The target is large ribosomal subunit protein uL22 from Clavibacter sepedonicus.

Target sequence: MVESIARVRHIRVTPQKARRVVDMIRGKQAEEALAILKFAPQGASEPIYKLVASAMANARVKADASNSFLAEQDLYIAKAFVDEGTTLKRFQPRAQGRAFRINKRTSHITVVLATPDEADVATTAKKASK

Starting nanobody, numbered sequentially along the chain: EVQLAESGGGLVEPGGSLRLSCAASGRDFDIQSMGWGRQAPGKQRELVATISIGGRTSYVDSVKGRFTISRDNAKNTVYLQMNSLKPEDTAVYYCNAFYLNADGNFAKSWGQGTQVTVSS

Backbone model:
Amino acid sequence: MVESIARVRHIRVTPQKARRVVDMIRGKQAEEALAILKFAPQGASEPIYKLVASAMANARVKADASNSFLAEQDLYIAKAFVDEGTTLKRFQPRAQGRAFRINKRTSHITVVLATPDEADVATTAKKASK
Amino acid sequence: EVQLAESGGGLVEPGGSLRLSCAASGRDFDIQSMGWGRQAPGKQRELVATISIGGRTSYVDSVKGRFTISRDNAKNTVYLQMNSLKPEDTAVYYCNAFYLNADGNFAKSWGQGTQVTVSS
Repeated sequence: MVESIARVRHIRVTPQKARRVVDMIRGKQAEEALAILKFAPQGASEPIYKLVASAMANARVKADASNSFLAEQDLYIAKAFVDEGTTLKRFQPRAQGRAFRINKRTSHITVVLATPDEADVATTAKKASK
Repeated sequence: EVQLAESGGGLVEPGGSLRLSCAASGRDFDIQSMGWGRQAPGKQRELVATISIGGRTSYVDSVKGRFTISRDNAKNTVYLQMNSLKPEDTAVYYCNAFYLNADGNFAKSWGQGTQVTVSS
């Protein structure tokens, strides 16, 4: 089994918005996830697309290092989640002698790609005895 | 669960060609990719070629330029065109499928295999 991880930090998208996009792809085959993200209208779709593509590249590097043949088509999104990032502070300090803050929340996004185990007729497809 | 049926193996002379077929059947599955592996006597099974539902292909280096994988999505059937066959291609060729089962889990299944023998 090959497992690959990619993270991006400080994306200027709120965690709630990022989670909506991540939820669309969690558990999908990686190639399908890229197709979904390519045409999705949400602003978080592009950075998440790049993140999935990066994780696929990471899986290739890992497979090459272990002399494993990797069929990229066998990768699926085993985990995908969003953590709250830092809040970006913006000031207008020169305006009217009074500063005011604009708070913009950021997100950290993690995806984990994996291949299924090589067990023939996976346990769920093969009936347990009884 | 996915059931895989291979066909098209046989005996062929070096330099010859064969075309393998594999049909996937069963209920409550969503195939993501299909492919071929092979196992020569006394060796471990190795992946040979894969094709995704979108048509993206991958090949092991030893068969690039000689083997072509293709797919008929309407029939859930994958083909492996093997040209310029060599004695070292002699193996049992197994079809495989990477799919989403009814429980929402990804799985990989292998068929029973078809013998390909390349000898003078």

All structures and binding outcomes described here are computed, and none has been measured.

## Design 1: position 52

With p.Ser52His in CDR2, the binder is predicted to underperform the starting sequence, our first template. Neither sequence adopts a reliable pose on the target, so contacts cannot explain the difference. Ser52 stays.

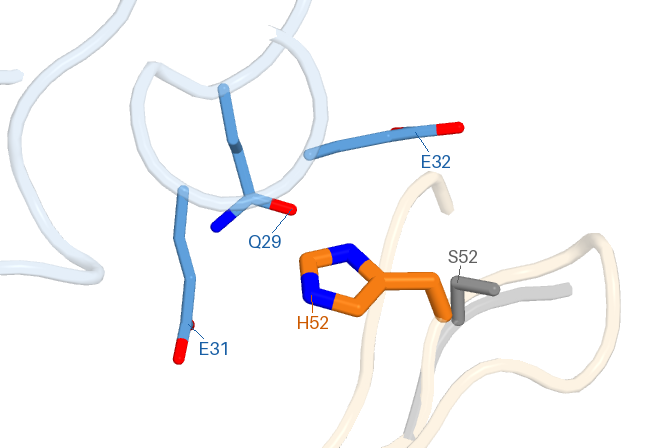
p.Ser52His near target Gln29, Glu31 and Glu32, with the old side chain gray, the new one orange and target residues blue. Only one of the repeated predictions is pictured each time, with dashes for its possible hydrogen bonds; the text follows the consensus of the predictions, so the two can differ.

## Design 2: position 56

Applied to the template, p.Arg56Ala disfavors predicted binding. The mutation removes a long, positive side chain from CDR2, but both poses are again too uncertain to show why that matters. The template is unchanged.

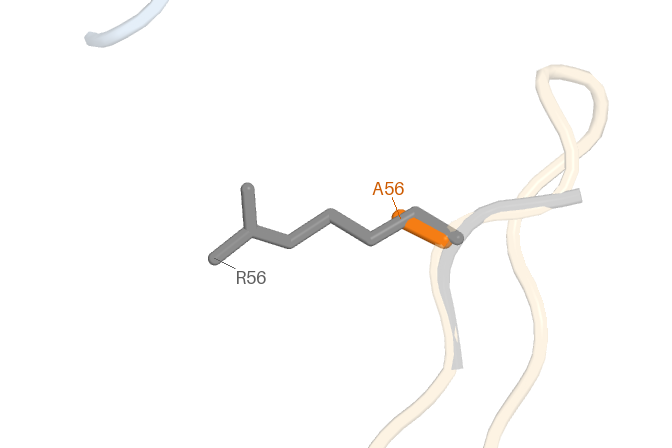
p.Arg56Ala, with no target residue close enough to draw.

## Design 3: position 32

The computed effect of p.Gln32Lys on binding, judged against the template, is an improvement. The binder now settles into a defined pose, with Lys32 of CDR1 resting against target Gln29. Target Glu32 lies nearby, so the added positive charge may suit this patch. This design becomes the template.

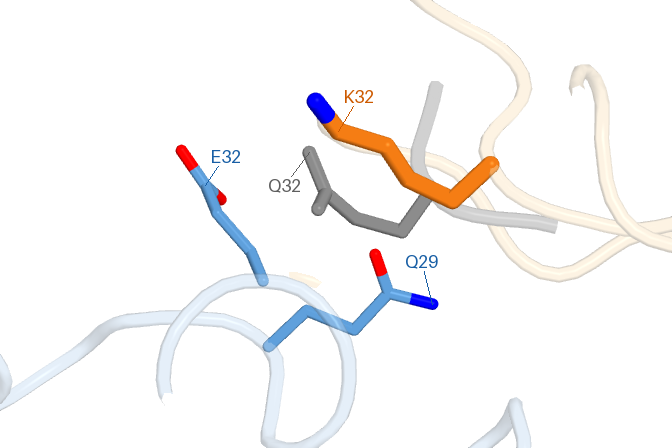
p.Gln32Lys with target Gln29 and Glu32.

## Design 4: position 33

The p.Ser33Tyr variant is predicted to bind worse than the template. Ser33 of CDR1 hydrogen-bonds to target Asp74, whereas the tyrosine variant has no dependable pose. The larger ring may be hard to accommodate in this template, which keeps its serine.

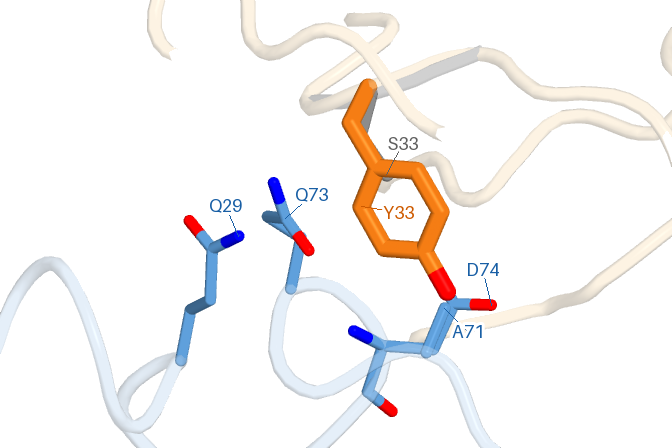
p.Ser33Tyr, overlaid on the template's pose, with target Gln29, Ala71, Gln73 and Asp74.

## Design 5: positions 33, 50, 98 and 106

The variant combining p.Ser33Tyr, p.Thr50Arg, p.Phe98Leu and p.Phe106Trp loses much predicted binding strength against the template. All four original residues touch the target. Ser33 bonds to target Asp74, and Thr50 of CDR2 meets target Ala71 and Gln73. In CDR3, Phe98 lies against target Gln29, Gln73, Asp74 and Pro116, while Phe106 covers target Lys28, Gln29 and Tyr76. The variant's placement is unresolved, and no single mutation can be blamed. None is kept.

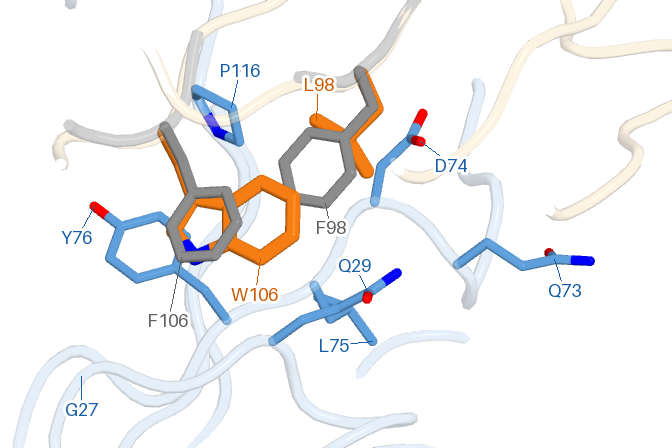
p.Phe106Trp and p.Phe98Leu, overlaid on the template's pose, with target residues including Gln29, Asp74, Tyr76 and Pro116.

## Design 6: positions 96 and 106

Modelled binding by the variant with p.Asn96His and p.Phe106Trp surpasses that of the template. In CDR3, Asn96 only grazes target Phe69, but His96 packs against it and hydrogen-bonds to target Asp74. Trp106 retains the phenylalanine's contacts, reaches target Pro116 and bonds to the backbone of target Gly27, using a ring NH that phenylalanine lacks.

Elsewhere, binder Phe98 gains contact with target Tyr76, and binder Lys108 loses its salt bridge to target Asp74. Either new ring could account for the improvement, and both enter the template.

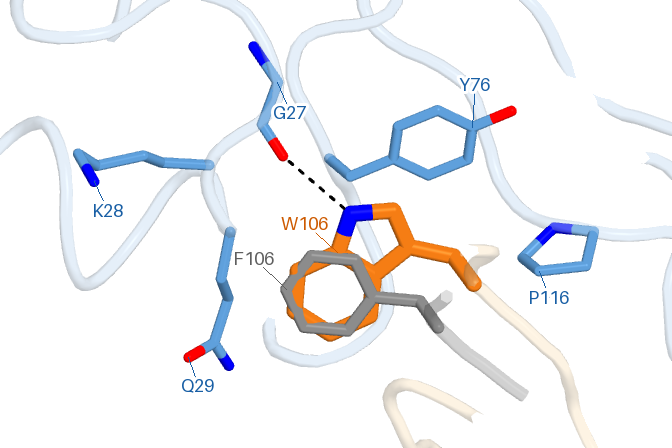
p.Phe106Trp with target Gly27, Lys28, Gln29, Tyr76 and Pro116.

## Design 7: position 52

With p.Ser52Lys in place, the binder is predicted to fall far short of the template. Ser52 sits just within reach of target Glu31 and Gln73. Lysine might seem a good partner for the glutamate, yet the variant has no reliable pose. Since histidine also fared poorly, this position may have little room for a larger residue. Ser52 stays.

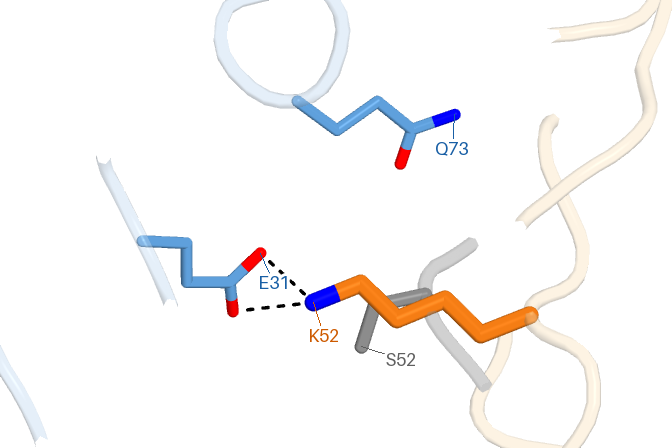
p.Ser52Lys with target Glu31 and Gln73.

## Design 8: positions 96 and 105

Applied together to the template, p.His96Asn and p.Asn105Glu disfavor predicted binding. Asn96 gives up the histidine's contacts with target Phe69 and Asp74, and neither residue at binder position 105 touches the target consistently. Binder Lys108 regains its salt bridge to target Asp74, but framework Arg45 and Trp110 lose their hold on target Glu118.

Losing histidine is a plausible cause, although the added negative charge may also contribute. Both mutations are dropped.

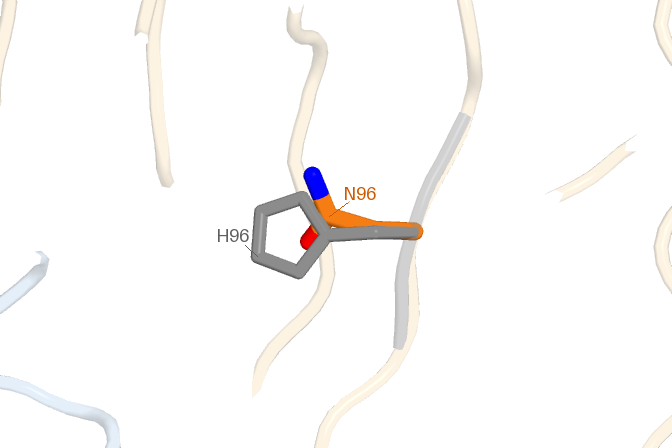
p.His96Asn, with no target residue close enough to draw.

## Design 9: positions 30, 32, 33 and 106

The combined effect of p.Asp30Ser, p.Lys32Arg, p.Ser33Thr and p.Trp106Phe is a reduction in computed binding. Binder position 30 makes no lasting contact either way. Arg32 forms a salt bridge with target Glu32, while Thr33 trades the bond to target Asp74 for one to target Gln29 and packing against target Gln73. Phe106 preserves the tryptophan's packing but cannot bond to target Gly27.

The pose shifts, bringing binder Lys108 against target Glu118 and Ala119. Binder Arg45 loses its salt bridge, and binder Thr50 leaves target Ala71 and Gln73. The losses seem to outweigh the gains, and the template stands.

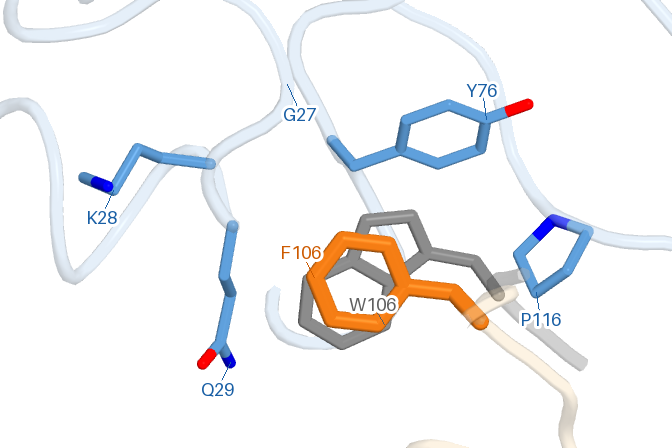
p.Trp106Phe with target Gly27, Lys28, Gln29, Tyr76 and Pro116.

## Design 10: position 108

Compared with the template, the p.Lys108Glu variant is judged far worse in predicted binding. Lys108 of CDR3 lies against target Asp74 and Pro116 and hydrogen-bonds to target Thr115. With glutamate, no clear pose emerges. Target Asp117 and Glu118 are also close, so repulsion from this acidic patch is a likely explanation. The mutation is discarded.

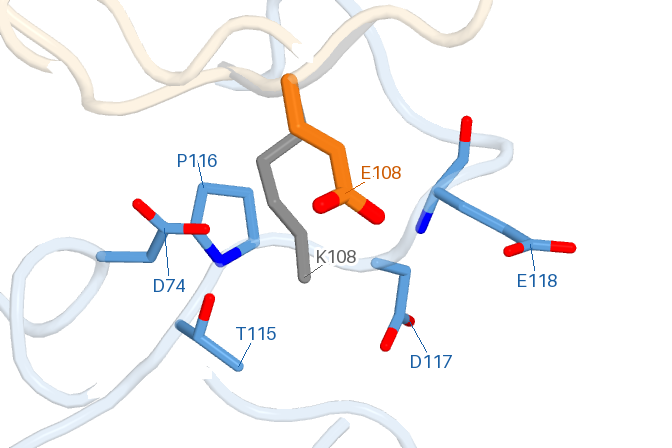
p.Lys108Glu, overlaid on the template's pose, with target Asp74 and Thr115 through Glu118.

## Design 11: positions 98 and 107

The modelled interaction of the variant with p.Phe98Trp and p.Ala107Val is much weaker than the template's. Phe98 nestles among target Gln29, Gln73, Asp74, Leu75, Tyr76 and Pro116, while its CDR3 companion Ala107 brushes target Pro116 and Val121. Both mutations add bulk, and the pose becomes uncertain. Crowding at the closely surrounded position 98 is plausible, but valine may share the blame. Neither is kept.

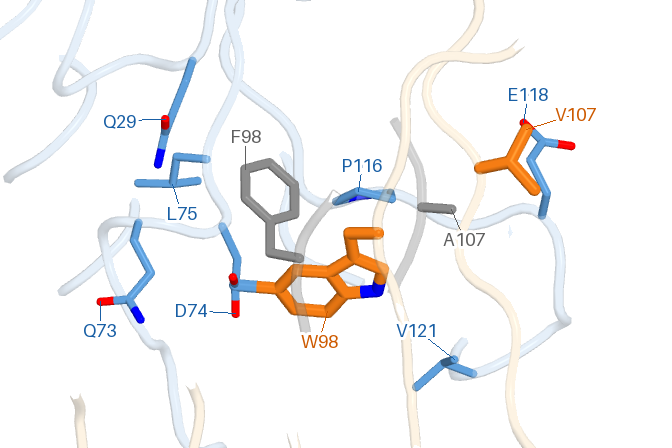
p.Phe98Trp and p.Ala107Val with target residues including Gln29, Asp74, Pro116 and Val121.

## Design 12: positions 33, 99, 101 and 103

Predicted binding by the variant carrying p.Ser33Gln, p.Tyr99Ser, p.Asn101Lys and p.Asp103Tyr trails far behind that of the template. Of the original residues, only Ser33 has a steady partner, target Asp74. The other three could still help shape CDR3. With no trustworthy pose for the variant, these possibilities cannot be separated, and the template stays as it is.

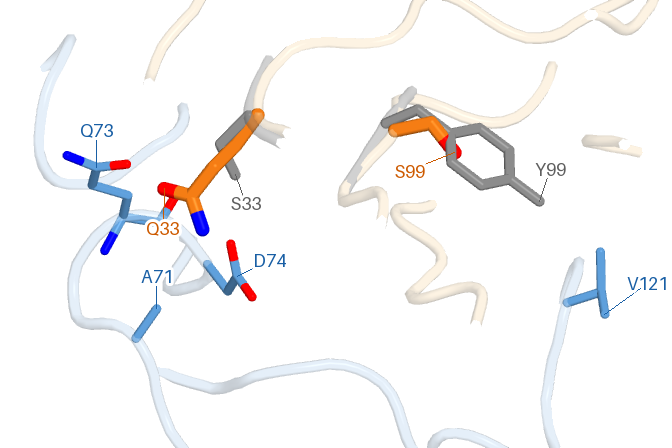
p.Ser33Gln and p.Tyr99Ser, overlaid on the template's pose, with target Ala71, Gln73, Asp74 and Val121.

## Design 13: position 32

With p.Lys32Glu in place, the binder is expected to underperform the template by a wide margin. Where lysine rests against target Gln29, glutamate puts a negative charge close to target Glu32. Binder Trp106 also loses contact with target Lys28. Repulsion between the two glutamates is the probable cause, consistent with the earlier benefit of lysine over glutamine. Lys32 is retained.

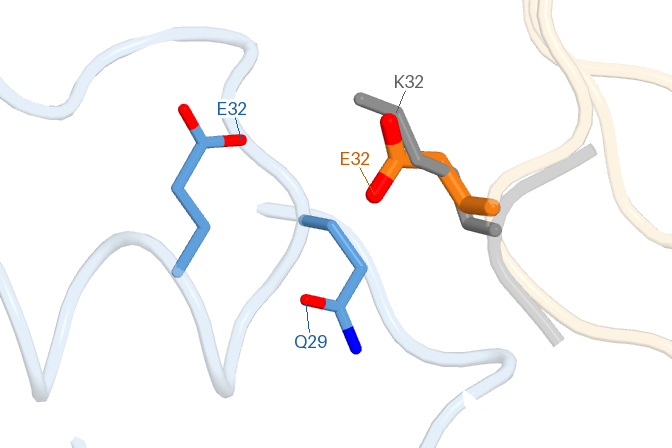
p.Lys32Glu with target Gln29 and Glu32.

## Design 14: position 33

Applied to the present template, p.Ser33Tyr favors predicted binding. Tyr33 keeps a hydrogen bond to target Asp74 and adds packing against target Gln73. As the pose shifts, binder Gln44 bonds to the backbone of target Asn67, binder Thr50 leaves target Ala71 to pack against Gln73, and binder Lys108 reaches target Asp117. Binder Arg45 and Arg56 lose their links to target Glu118 and Gln73, respectively.

The same mutation was unfavorable in design 4. The two templates differ only by His96 and Trp106, so one or both presumably allow a pose that accommodates the ring. Tyr33 joins the template.

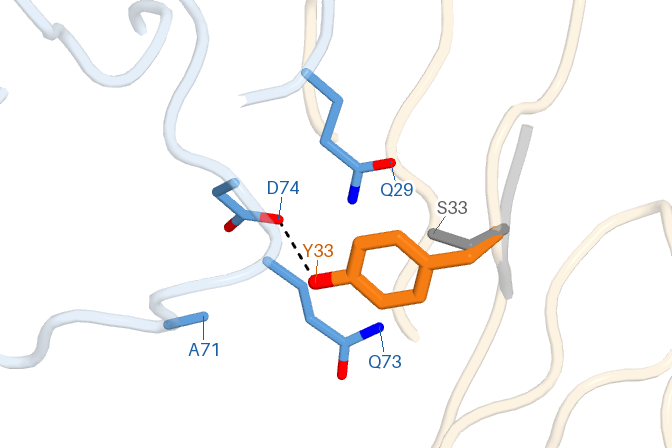
p.Ser33Tyr, the old binder overlaid on the new pose, with target Gln29, Ala71, Gln73 and Asp74.

## Design 15: positions 33 and 99

The effect of p.Tyr33Asn with p.Tyr99Ile, judged against the template, is a large reduction in predicted binding. Asn33 still contacts target Gln73 and Asp74 and even adds a bond to the Gln73 backbone. Ile99 loses the tyrosine's marginal contact with target Ala119.

These local changes explain little, but the whole pose moves. Binder Phe98 and Lys108 gain contacts, while binder Lys32 loses the salt bridge it now makes in the template with target Glu32. Binder Gln44 and Thr50 also lose contacts with target Asn67 and Gln73. Either tyrosine may help hold the template's orientation, and both stay.

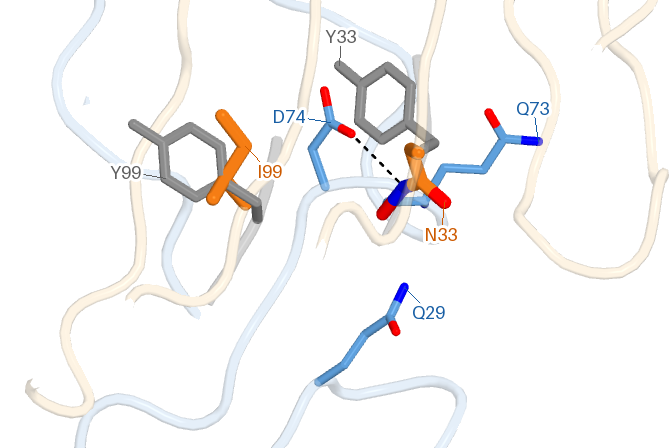
p.Tyr33Asn and p.Tyr99Ile, the old binder overlaid on the new pose, with target Gln29, Gln73 and Asp74.

## Design 16: position 33

The p.Tyr33Leu variant is judged far worse than the template in computed binding. Tyrosine both packs against target Gln73 and bonds to target Asp74. Leucine has no polar group to offer the aspartate, and the model cannot place the variant reliably. Hydrophobic bulk alone seems insufficient here, so Tyr33 is retained.

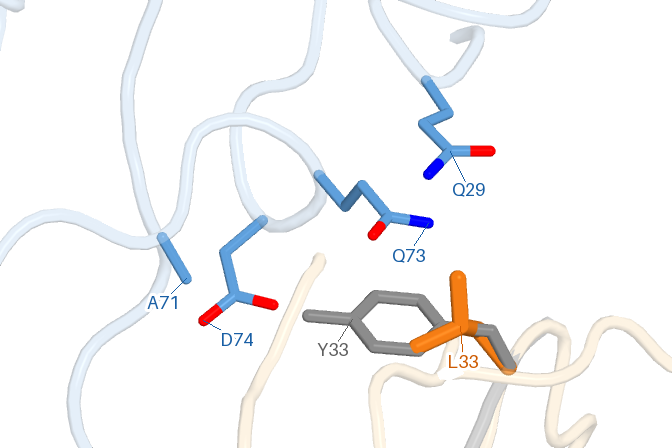
p.Tyr33Leu, overlaid on the template's pose, with target Gln29, Ala71, Gln73 and Asp74.

## Design 17: positions 29, 53, 56 and 108

The variant with p.Phe29Val, p.Ile53Ser, p.Arg56Asn and p.Lys108Ser gains predicted binding strength over the template. Binder position 29 in CDR1 and positions 53 and 56 in CDR2 make no consistent target contact before or after. Lys108 lies along target Pro116, Asp117 and Glu118 and shares a backbone hydrogen bond with target Ala119, whereas Ser108 only skims this region. Binder Trp106 also loses contact with target Pro116.

The contacts do not explain the gain, and no one mutation can be credited. Evidently position 108 need not be positive in this combination. All four are carried forward.

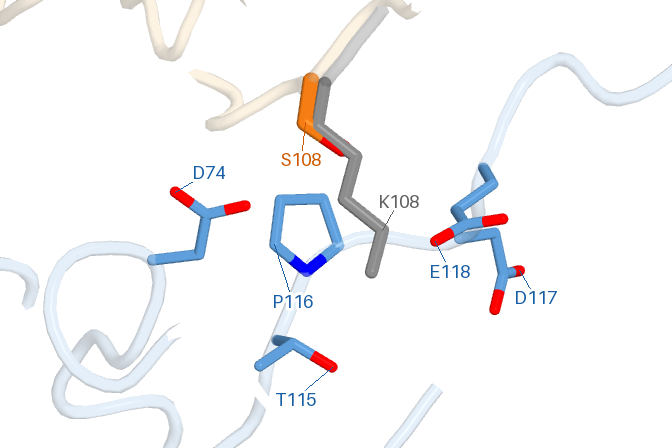
p.Lys108Ser with target Asp74 and Thr115 through Glu118.

## The resulting binder

Design 17 is the best overall, with a confidently modelled interface and far better predicted binding than the starting nanobody. It carries p.Phe29Val, p.Gln32Lys, p.Ser33Tyr, p.Ile53Ser, p.Arg56Asn, p.Asn96His, p.Phe106Trp and p.Lys108Ser.

Final sequence: EVQLAESGGGLVEPGGSLRLSCAASGRDVDIKYMGWGRQAPGKQRELVATISSGGNTSYVDSVKGRFTISRDNAKNTVYLQMNSLKPEDTAVYYCHAFYLNADGNWASSWGQGTQVTVSS

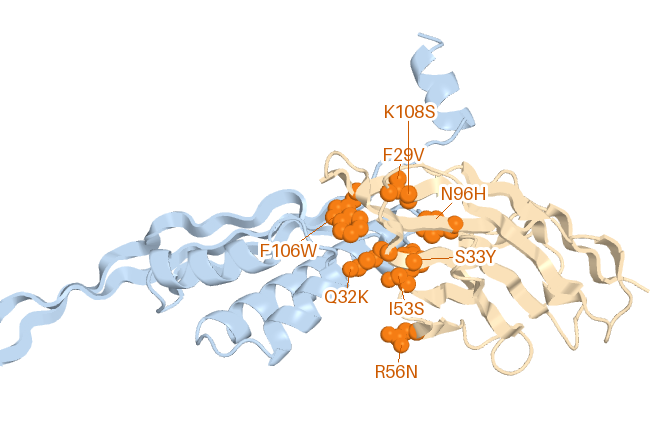
The final complex, with the target pale blue, the binder pale orange and side chains that differ from the start as orange spheres.

## What the predictions favor

In CDR1, the predictions favor lysine at position 32, pairing with target Glu32 and resting against target Gln29. At 33 they favor tyrosine, which combines packing on target Gln73 with a bond to target Asp74, but only once His96 and Trp106 are present.

In CDR3, they favor histidine at 96 as a second partner for target Asp74, and phenylalanine at 98 against target Gln29, Asp74 and Pro116. Tryptophan at 106 covers target Lys28, Gln29 and Tyr76 while bonding to the Gly27 backbone. These three preferences rest on combined mutations and are less certain individually.

Unchanged binder residues complete the modelled interface. Thr50 bonds to target Gln73, and framework Gln44, Arg45, Leu47 and Trp110 engage the target loop from Asn67 to Ala71, with Trp110 also bonding to target Glu118.

The predictions argue against negative charge at binder positions 32 and 108, larger residues such as histidine or lysine at 52, and leucine at 33. Replacing Phe98 also warrants caution, since both designs that do so fare far worse.